The target is an IclR family transcriptional regulator from Eubacteriales.

Target sequence: MAPKESNNYSAPMVYKAFTILKEIAKAQGTFGVSDISRQLNFNKSTVYGVTQAFLDLGVLCQDELTKKFRLGPALIQLSNQSLASVSLKSIARPYMIELARDFVGTVFLACFDEYGITIIEKADSPLVLKISAPIGARLPFFAGAPAKSFLANLDEDSQKKIIMERNLPKFTENTIDDVDEYLVDLLQVRKQGYATDYEEYIYGVNAVSVALLDKRGMFLASIYIVGFSNSFTEEKMRLAAEAAKELAREITEFMG

Starting binder sequence: GYKDVADYTLENAKGILIFVYLDLDPGRDADDQAQAALAEIRRLFPDFAVTYRFFTYPVRRNR

Backbone model:
């Protein structure tokens, strides 16, 4: 797919900066400011400003004698994070498609950080009218089943600390917002290997979630299945959860 | 491949967002389909404000 021109962006300098970076990568250490300016028909002042910023950020390195640029170590760090995310998504995706088809629900892969939940992959339900979300969508930290599957895989002291520091919200009348009750629910999640969400985050929506762990048992992501509560009922949820547990084990094995 | 959808954004008073997609049948009027589904969506989520738009997205292939 052809890239957009810089004037098609609200931040056109970002387009120019990335274009400069790509040309330096192709040149393999033979381009300096004048070479880049000539190759791209960019003003030398623009090229100089961009390349100086990239030097400061560790994105580029420059030979002291020739003043030619090469790619810098900051790109290794970024690529390692990107490659790990791509590998997980690529391995998980066919299993997520299978779950979505077999249990007639939308399946999400979600990662966690200190601010909440991010959807990093999905397989939409085969239904004509379906719950979905864009990749990159954010959910609150305690949003339903996926939060439970994350928290259940922490030690008890970490669970208590997080819950006490952040306070359990109330999203619906079905939300478990009592600390002791929530901790009991996490024990059940750990015992059975999956979390349930009976309209606890959104009225009209049920969900199940399993933790995807690496070979060392460290939490990577939640795989969760959502559906309308009038059709994604308890028995379907149980069957979907058991299937998701097995597929999570297969994903872990395949990764490693 | 491409898929035409009505993309409904639902938000409640607490700021909770959910999204509902309707796959559009190209043989029928898009607005008629979207309006029919809107009635069902309002019934399912009576406490949510609903807006929608039409858009087309690529159907991602399994790798």
């Amino acid at each position: 797919m052809a890239p957009k021109e810089s004037n098609n962006y609200s931040a056109p300098m970002v387009y120019k900066a990335f274009t400069i970076l790509k040309e330096i990568a192709k040149a393999q250490g033979t381009f300096g400011v004048s070479d880049i300016s000539r190759q791209l028909n960019f003003n030398k002042s623009t090229v100089y400003g961009v390349t100086q910023a990239f030097l400061d950020l560790g994105v580029l390195c420059q030979d002291e004698l020739t003043k030619k640029f090469r790619l810098g170590p900051a790109l290794i760090q970024l690529s390692n994070q990107s490659l790990a995310s791509v590998s997980l998504k690529s391995i998980a995706r066919p299993y997520m498609i299978e779950l979505a088809r077999d249990f007639v629900g939308t399946v999400f892969l979600a990662c966690f950080d200190e601010y909440g939940i991010t959807i990093i992959e999905k397989a939409d339900s085969p239904l004509v009218l379906k719950i979905s979300a864009p990749i990159g969508a954010r959910l609150p930290f305690f949003a339903g089943a996926p939060a439970k599957s994350f928290l259940a895989n922490l030690d008890e002291d970490s669970q208590k600390k997080i819950i006490m520091e952040r306070n359990l919200p109330k999203f619906t009348e079905n939300t478990i917002d009592d600390v002791d009750e929530y901790l009991v629910d996490l024990l059940q999640v750990r015992k059975q290997g999956y979390a349930t969400d009976y309209e606890e985050y959104i009225y009209g929506v049920n969900a199940v979630s399993v933790a995807l762990l690496d070979k060392r048992g460290m939490f990577l992501a939640s795989i969760y299945i959502v559906g309308f509560s009038n059709s994604f009922t308890e028995e379907k949820m149980r069957l979907a959860a058991e299937a998701a547990k097995e597929l999570a084990r297969e994903i872990t094995e395949f990764m490693g | 491949g491409y898929k035409d959808v009505a993309d409904y954004t639902l938000e409640n008073a607490k700021g909770i967002l959910i999204f509902v997609y309707l796959d559009l049948d190209p043989g029928r009027d898009a607005d008629d389909q979207a309006q029919a589904a809107l009635a069902e969506i309002r019934r399912l989520f009576p406490d949510f404000a609903v807006t929608y738009r039409f858009f087309t997205y690529p159907v991602r292939r399994n790798r």

All structures and binding effects described here are computed rather than measured.

Trial 1 mutates binder Leu22 to Thr and is predicted to weaken binding greatly. Leu22, on the binder's second strand, rests against target Val128 and Leu129. The variant has no reliably modelled bound position, perhaps because the smaller, polar threonine covers this hydrophobic patch poorly.

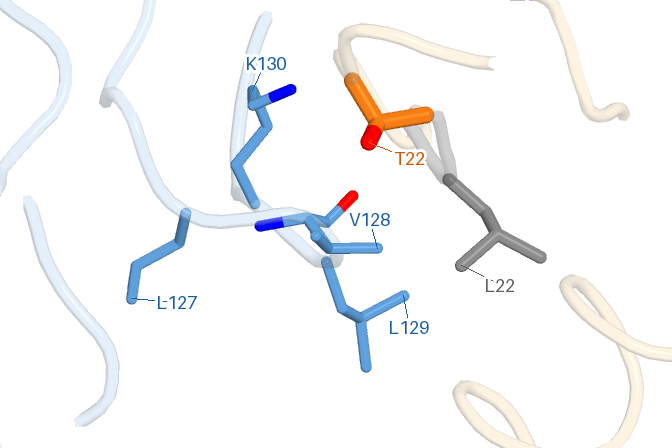
Leu22 to Thr, overlaid on the parent's pose near target Val128 and Leu129, with the old side chain gray, the new one orange and target residues blue. In every panel, a dashed line is a polar contact in that particular model; a bond that most other predictions lack is treated as absent in the text.

In trial 2, Ala37 to Met gives a far poorer predicted binder than the parent sequence. Ala37, on the binder's helix, only grazes target Leu129. The variant cannot be placed with confidence, which suggests there is little room for a long side chain here.

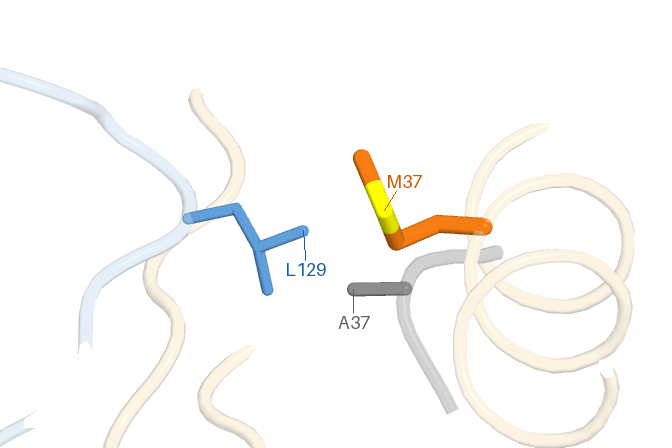
Ala37 to Met beside target Leu129.

Trial 3 combines Ile16 to Ser, Val20 to Gln, Tyr21 to Gln and Asp23 to Trp, and predicted affinity decreases sharply. In the parent's second strand, Ile16 contacts target Phe171, Tyr201 and Ile202, Val20 meets target Leu129, and Tyr21 and Asp23 pair with the target backbone at Lys130 and Val128. No dependable complex emerges. Lost hydrophobic surface and removal of Asp23's salt bridge to target Lys130 are plausible causes, but cannot be separated.

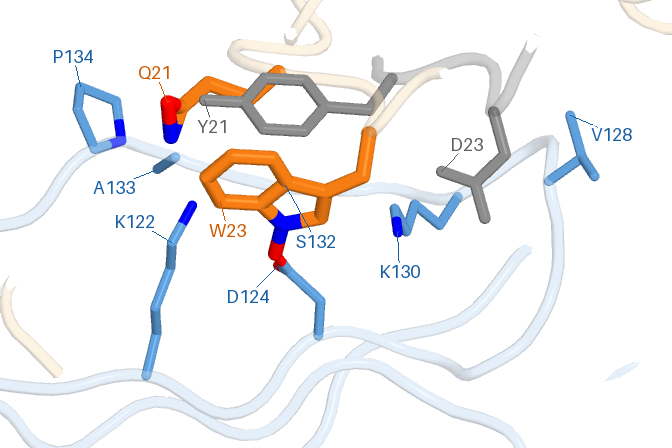
Tyr21 to Gln and Asp23 to Trp near target Val128, Lys130 and Ser132.

Trial 4, Asp23 to Glu, is predicted to weaken binding. Glutamate keeps the backbone hydrogen bond to target Val128 and the salt bridge to target Lys130, and now lies against that lysine. Binder Phe45 gains contact with target Tyr203, while Tyr21 and Ile41 lose their packing against target Lys130 and Leu129, respectively. The longer acid may therefore disturb the surrounding fit.

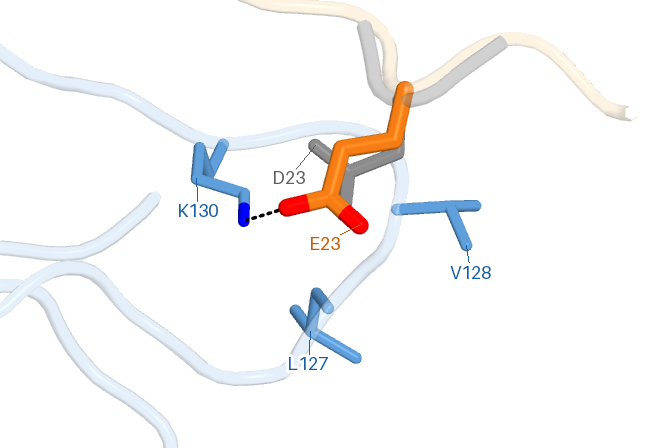
Asp23 to Glu beside target Val128 and Lys130.

Arg60 to Pro, in trial 5, leaves predicted affinity essentially unchanged and is not kept. This binder loop arginine forms a salt bridge with target Glu121 but also lies against the like-charged target Arg93. Proline removes both the attraction and the repulsion, which may cancel.

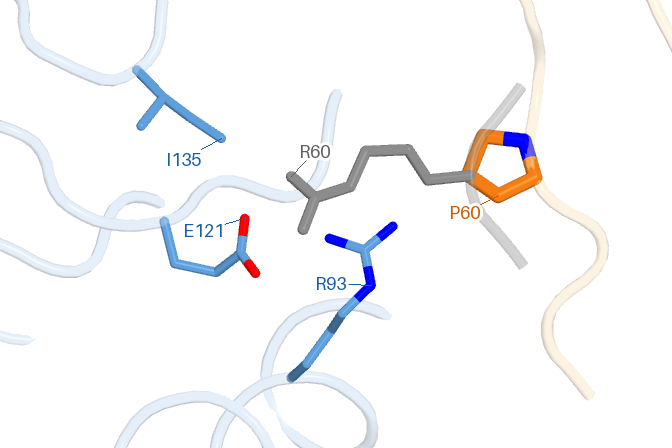
Arg60 to Pro near target Arg93 and Glu121.

With Ile16 to Leu, the variant in trial 6 is expected to be a weaker binder. Leucine retains contact with target Phe171 but loses target Tyr201 and Ile202. As the two isomers are similarly hydrophobic, this site appears to select for shape.

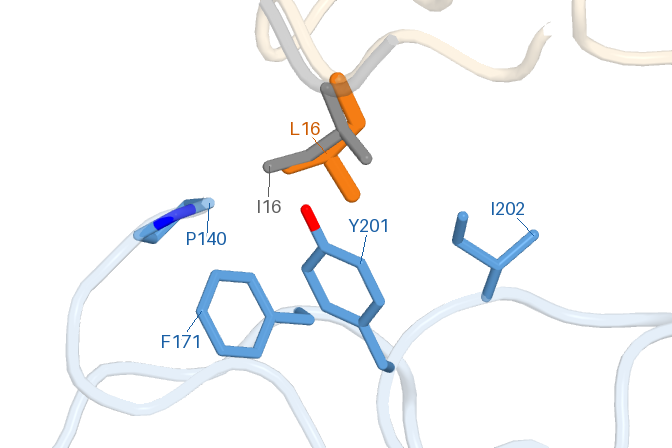
Ile16 to Leu among target Phe171, Tyr201 and Ile202.

Trial 7 changes Phe19 to Met on the second strand, and predicted affinity decreases. The backbone hydrogen bond with target Ser132 and contact with target Pro134 persist, but contact with target Ala133 is lost. A thin, flexible side chain probably covers this surface less well than a ring.

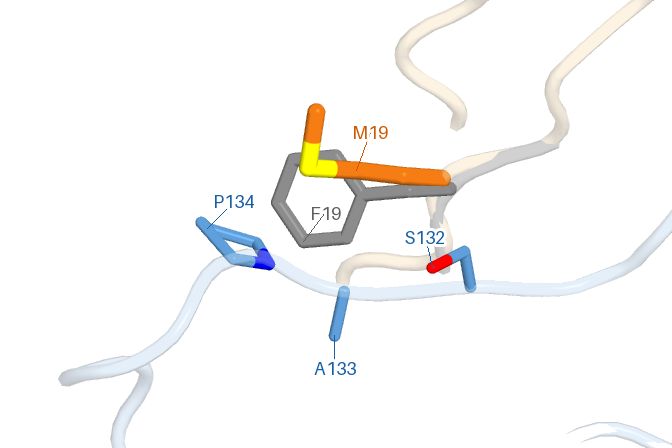
Phe19 to Met beside target Ser132, Ala133 and Pro134.

Trial 8 changes Phe19 to Trp and is predicted to strengthen binding greatly. Tryptophan preserves the interactions with target Ser132, Ala133 and Pro134 and extends to target Ala137. Together with the methionine result, this suggests that the nonpolar patch rewards a broad aromatic face. This variant becomes the parent sequence.

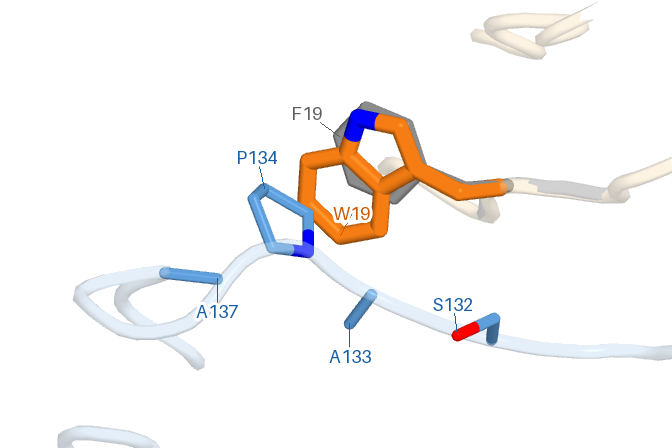
Phe19 to Trp beside target Ala133, Pro134 and Ala137.

Trial 9 introduces Trp19 to Phe, Tyr21 to Ile, Phe45 to Val and Asn62 to Tyr, with little net change in predicted affinity. Position 19 loses target Ala137, and loop position 45 loses target Ile202, Gly204 and Val205, keeping only Phe228. Ile21 preserves the tyrosine's contacts, Tyr62 trades a hydrogen bond to target Arg93 for packing, and binder Val20 gains target Phe228. Something presumably offsets the loss of tryptophan, but no mutation can be singled out. The parent sequence is retained.

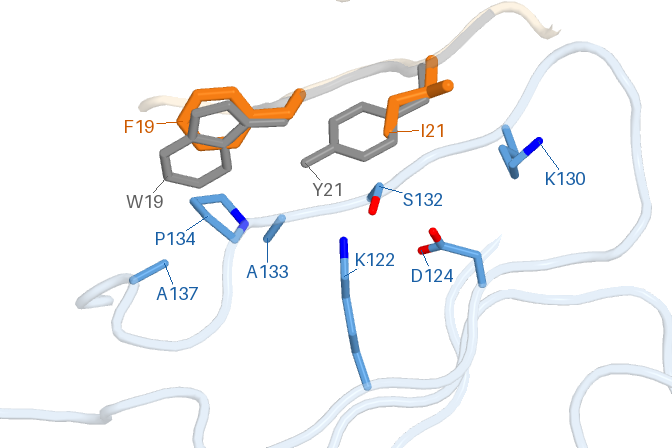
Trp19 to Phe and Tyr21 to Ile near target Lys130, Ser132, Pro134 and Ala137.

In trial 10, Tyr21 to Arg yields a better predicted binder. The backbone hydrogen bond to target Lys130 remains, while packing against target Ser132 gives way to a salt bridge with target Asp124. That attraction apparently outweighs the nearby positive charge of target Lys122. Arg21 is carried forward alongside Trp19.

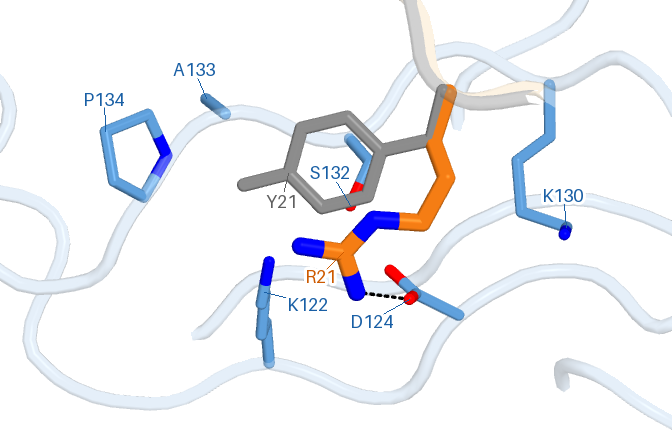
Tyr21 to Arg near target Lys122, Asp124 and Lys130.

Trial 11 combines Lys14 to Tyr, Leu22 to Val, Asp23 to Pro and Arg63 to Ile, and the variant is expected to be a much weaker binder. In the parent, Lys14 hydrogen-bonds to the backbone of target Lys170, Leu22 and Asp23 engage target Val128 to Lys130, and Arg63 is peripheral. The variant's placement is uncertain. Proline lacks both a backbone amide hydrogen and a charge, so it could disrupt the strand pairing as well as the salt bridge, although its effect is not isolated.

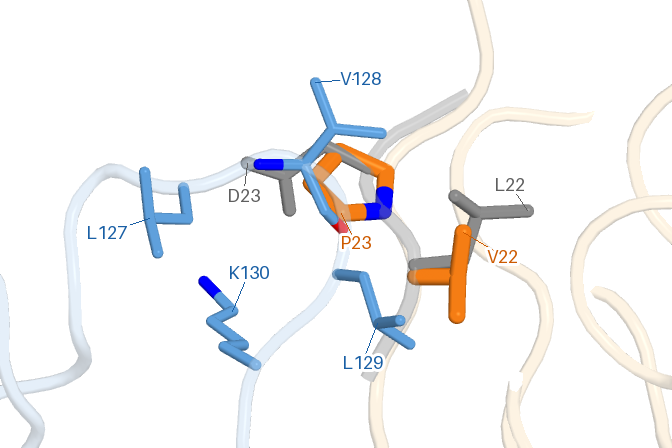
Asp23 to Pro and Leu22 to Val beside target Val128, Leu129 and Lys130.

Trial 12 combines Ile18 to Leu, Val20 to Ile, Asn62 to Gly and Arg63 to Gln, and predicted affinity increases. On the second strand, Leu18 adds target Ile131 and Val205 to the existing Ile202 contact, and Ile20 reaches target Phe228 as well as Leu129, while binder Leu44 loses Phe228. In the tail, Gly62 only skims target Ile97, but Gln63 settles against target Ala123 and Asp124, hydrogen-bonding to the latter's backbone. Binder Arg60 also gains a hydrogen bond to the backbone of target Lys122. Fuller hydrophobic packing, a better anchored tail or both could be responsible. All four mutations enter the parent sequence.

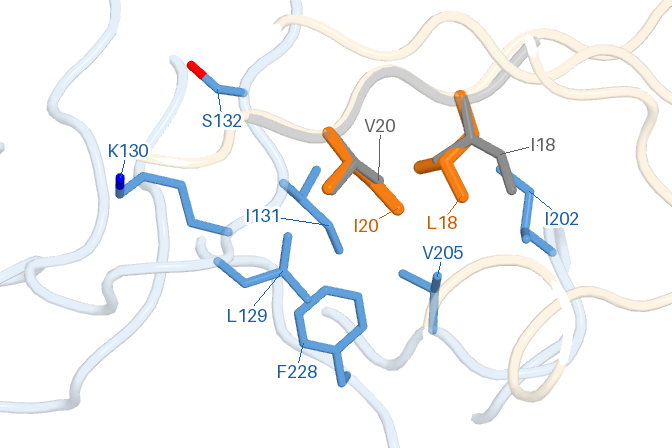
Val20 to Ile and Ile18 to Leu, with the old binder overlaid on the new pose, near target Leu129, Ile131, Ile202, Val205 and Phe228.

Glu40 to Arg, in trial 13, has no appreciable effect on predicted binding and is not adopted. Either residue at this helix position only brushes target Leu129, consistent with a site where charge matters little.

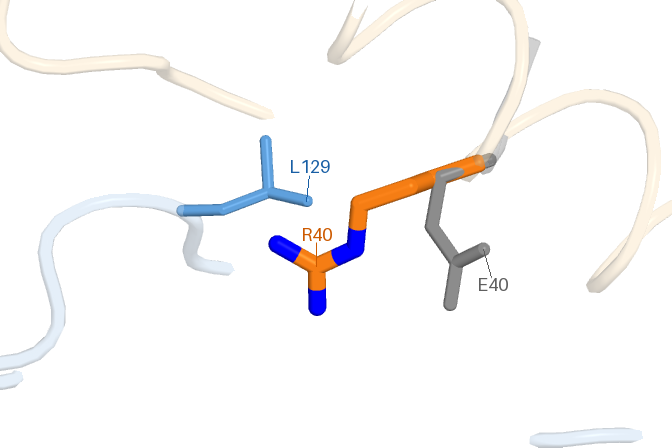
Glu40 to Arg near target Leu129.

Trial 14 makes Leu18 to Lys, Asp23 to Glu, Ala37 to Arg and Phe48 to Lys, producing a far poorer predicted binder. Neither lysine holds a stable contact, whereas Leu18 and the loop residue Phe48 both meet target Ile202 in the parent. Glu23 keeps its salt bridge, and Arg37 remains marginal. Despite new contacts elsewhere, binder Ile16 loses target Phe171 and Tyr201, and binder Lys14 loses its hydrogen bond. Placing charges against a hydrophobic surface is a likely cause, though earlier trials also implicate positions 23 and 37.

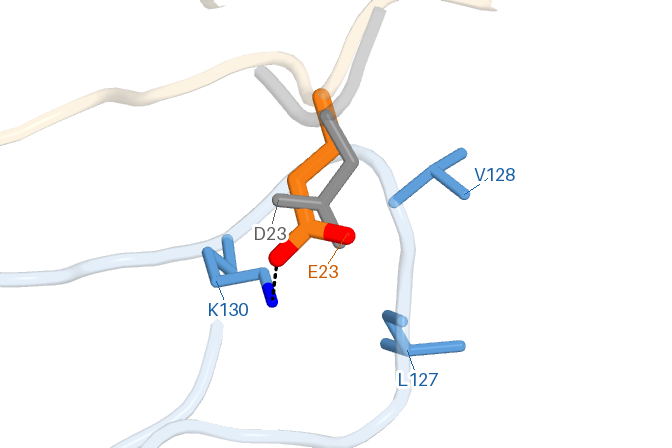
Asp23 to Glu near target Leu127, Val128 and Lys130.

In trial 15, Ile16 to Asn, Asp23 to Gln, Ile41 to Trp and Phe45 to Ser are together predicted to weaken binding greatly. Asn16 scarcely reaches target Phe171 and Tyr201, and Gln23 loses the salt bridge to target Lys130. Ser45 exchanges its packing for a hydrogen bond to the backbone of target Tyr203. On the helix, Trp41 meets target Phe228 instead of Leu129, while binder Ile20 loses both. New contacts from binder Lys14 and Arg21 seem unable to offset this broad loss of hydrophobic fit.

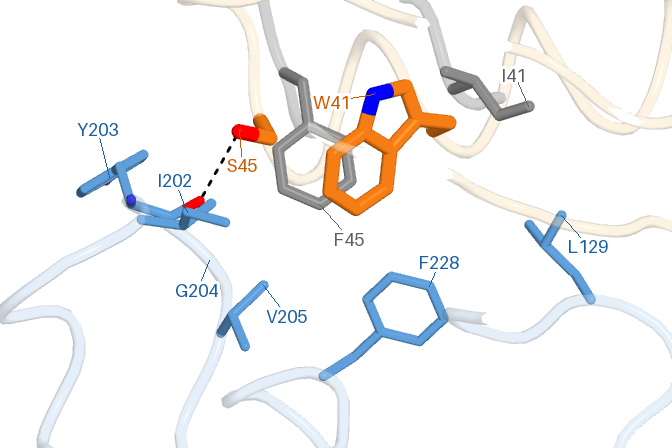
Phe45 to Ser and Ile41 to Trp near target Leu129, Ile202, Tyr203 and Phe228.

Trial 16 mutates Arg61 to Glu, and predicted affinity stays about level. This tail position hydrogen-bonds to target Arg93 through its backbone in both designs, which probably explains why charge reversal is tolerated. The parent sequence stands.

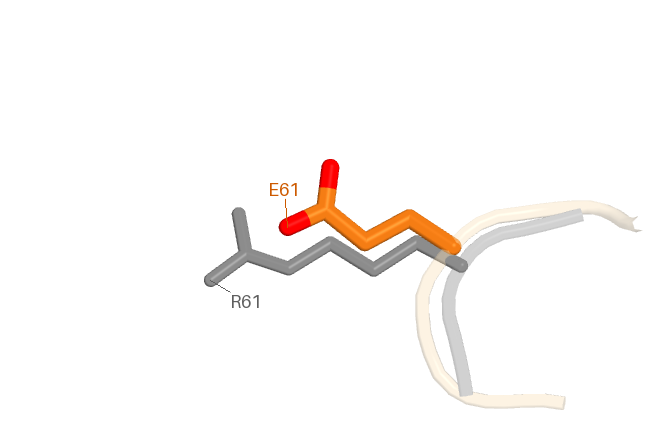
Arg61 to Glu, with no target residue close enough to be drawn.

The best design overall is that of trial 12, a far better predicted binder than the start, with a confidently modelled interface. It carries Ile18 to Leu, Phe19 to Trp, Val20 to Ile, Tyr21 to Arg, Asn62 to Gly and Arg63 to Gln.

Final binder sequence: GYKDVADYTLENAKGILLWIRLDLDPGRDADDQAQAALAEIRRLFPDFAVTYRFFTYPVRRGQ

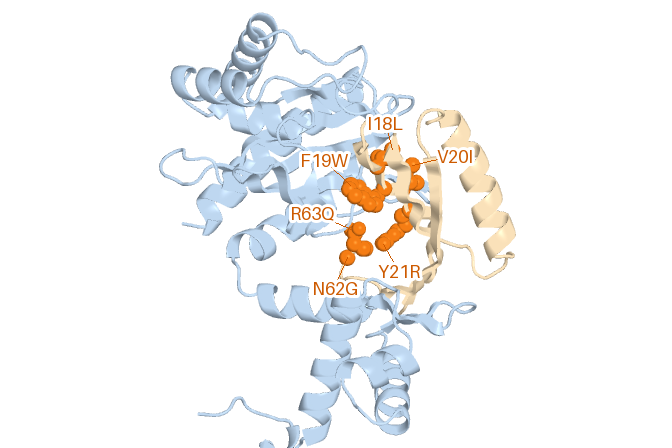
The whole final complex, with the target pale blue, the binder pale orange and side chains that differ from the start as orange spheres.

The predictions favor a binder whose second strand pairs through positions 19, 21 and 23 with the backbone of target Ser132, Lys130 and Val128. Single mutations support isoleucine at 16, tryptophan at 19 across target Ala133, Pro134 and Ala137, arginine at 21 facing target Asp124, leucine at 22, and the short acid aspartate at 23 facing target Lys130. Nonpolar side chains at binder positions 18, 20, 41, 45 and 48 cover the surface formed by target Leu129, Ile131, Ile202, Val205 and Phe228, although these preferences rest on combined mutations. Binder positions 40, 60 and 61 tolerate the substitutions tested. The predictions argue against bulk at 37, against reshaping or lengthening the closely fitted residues at 16 and 23, and, less directly, against proline in the pairing strand. Most consistently, they disfavor polar or charged replacements for the residues that cover the target's hydrophobic patches.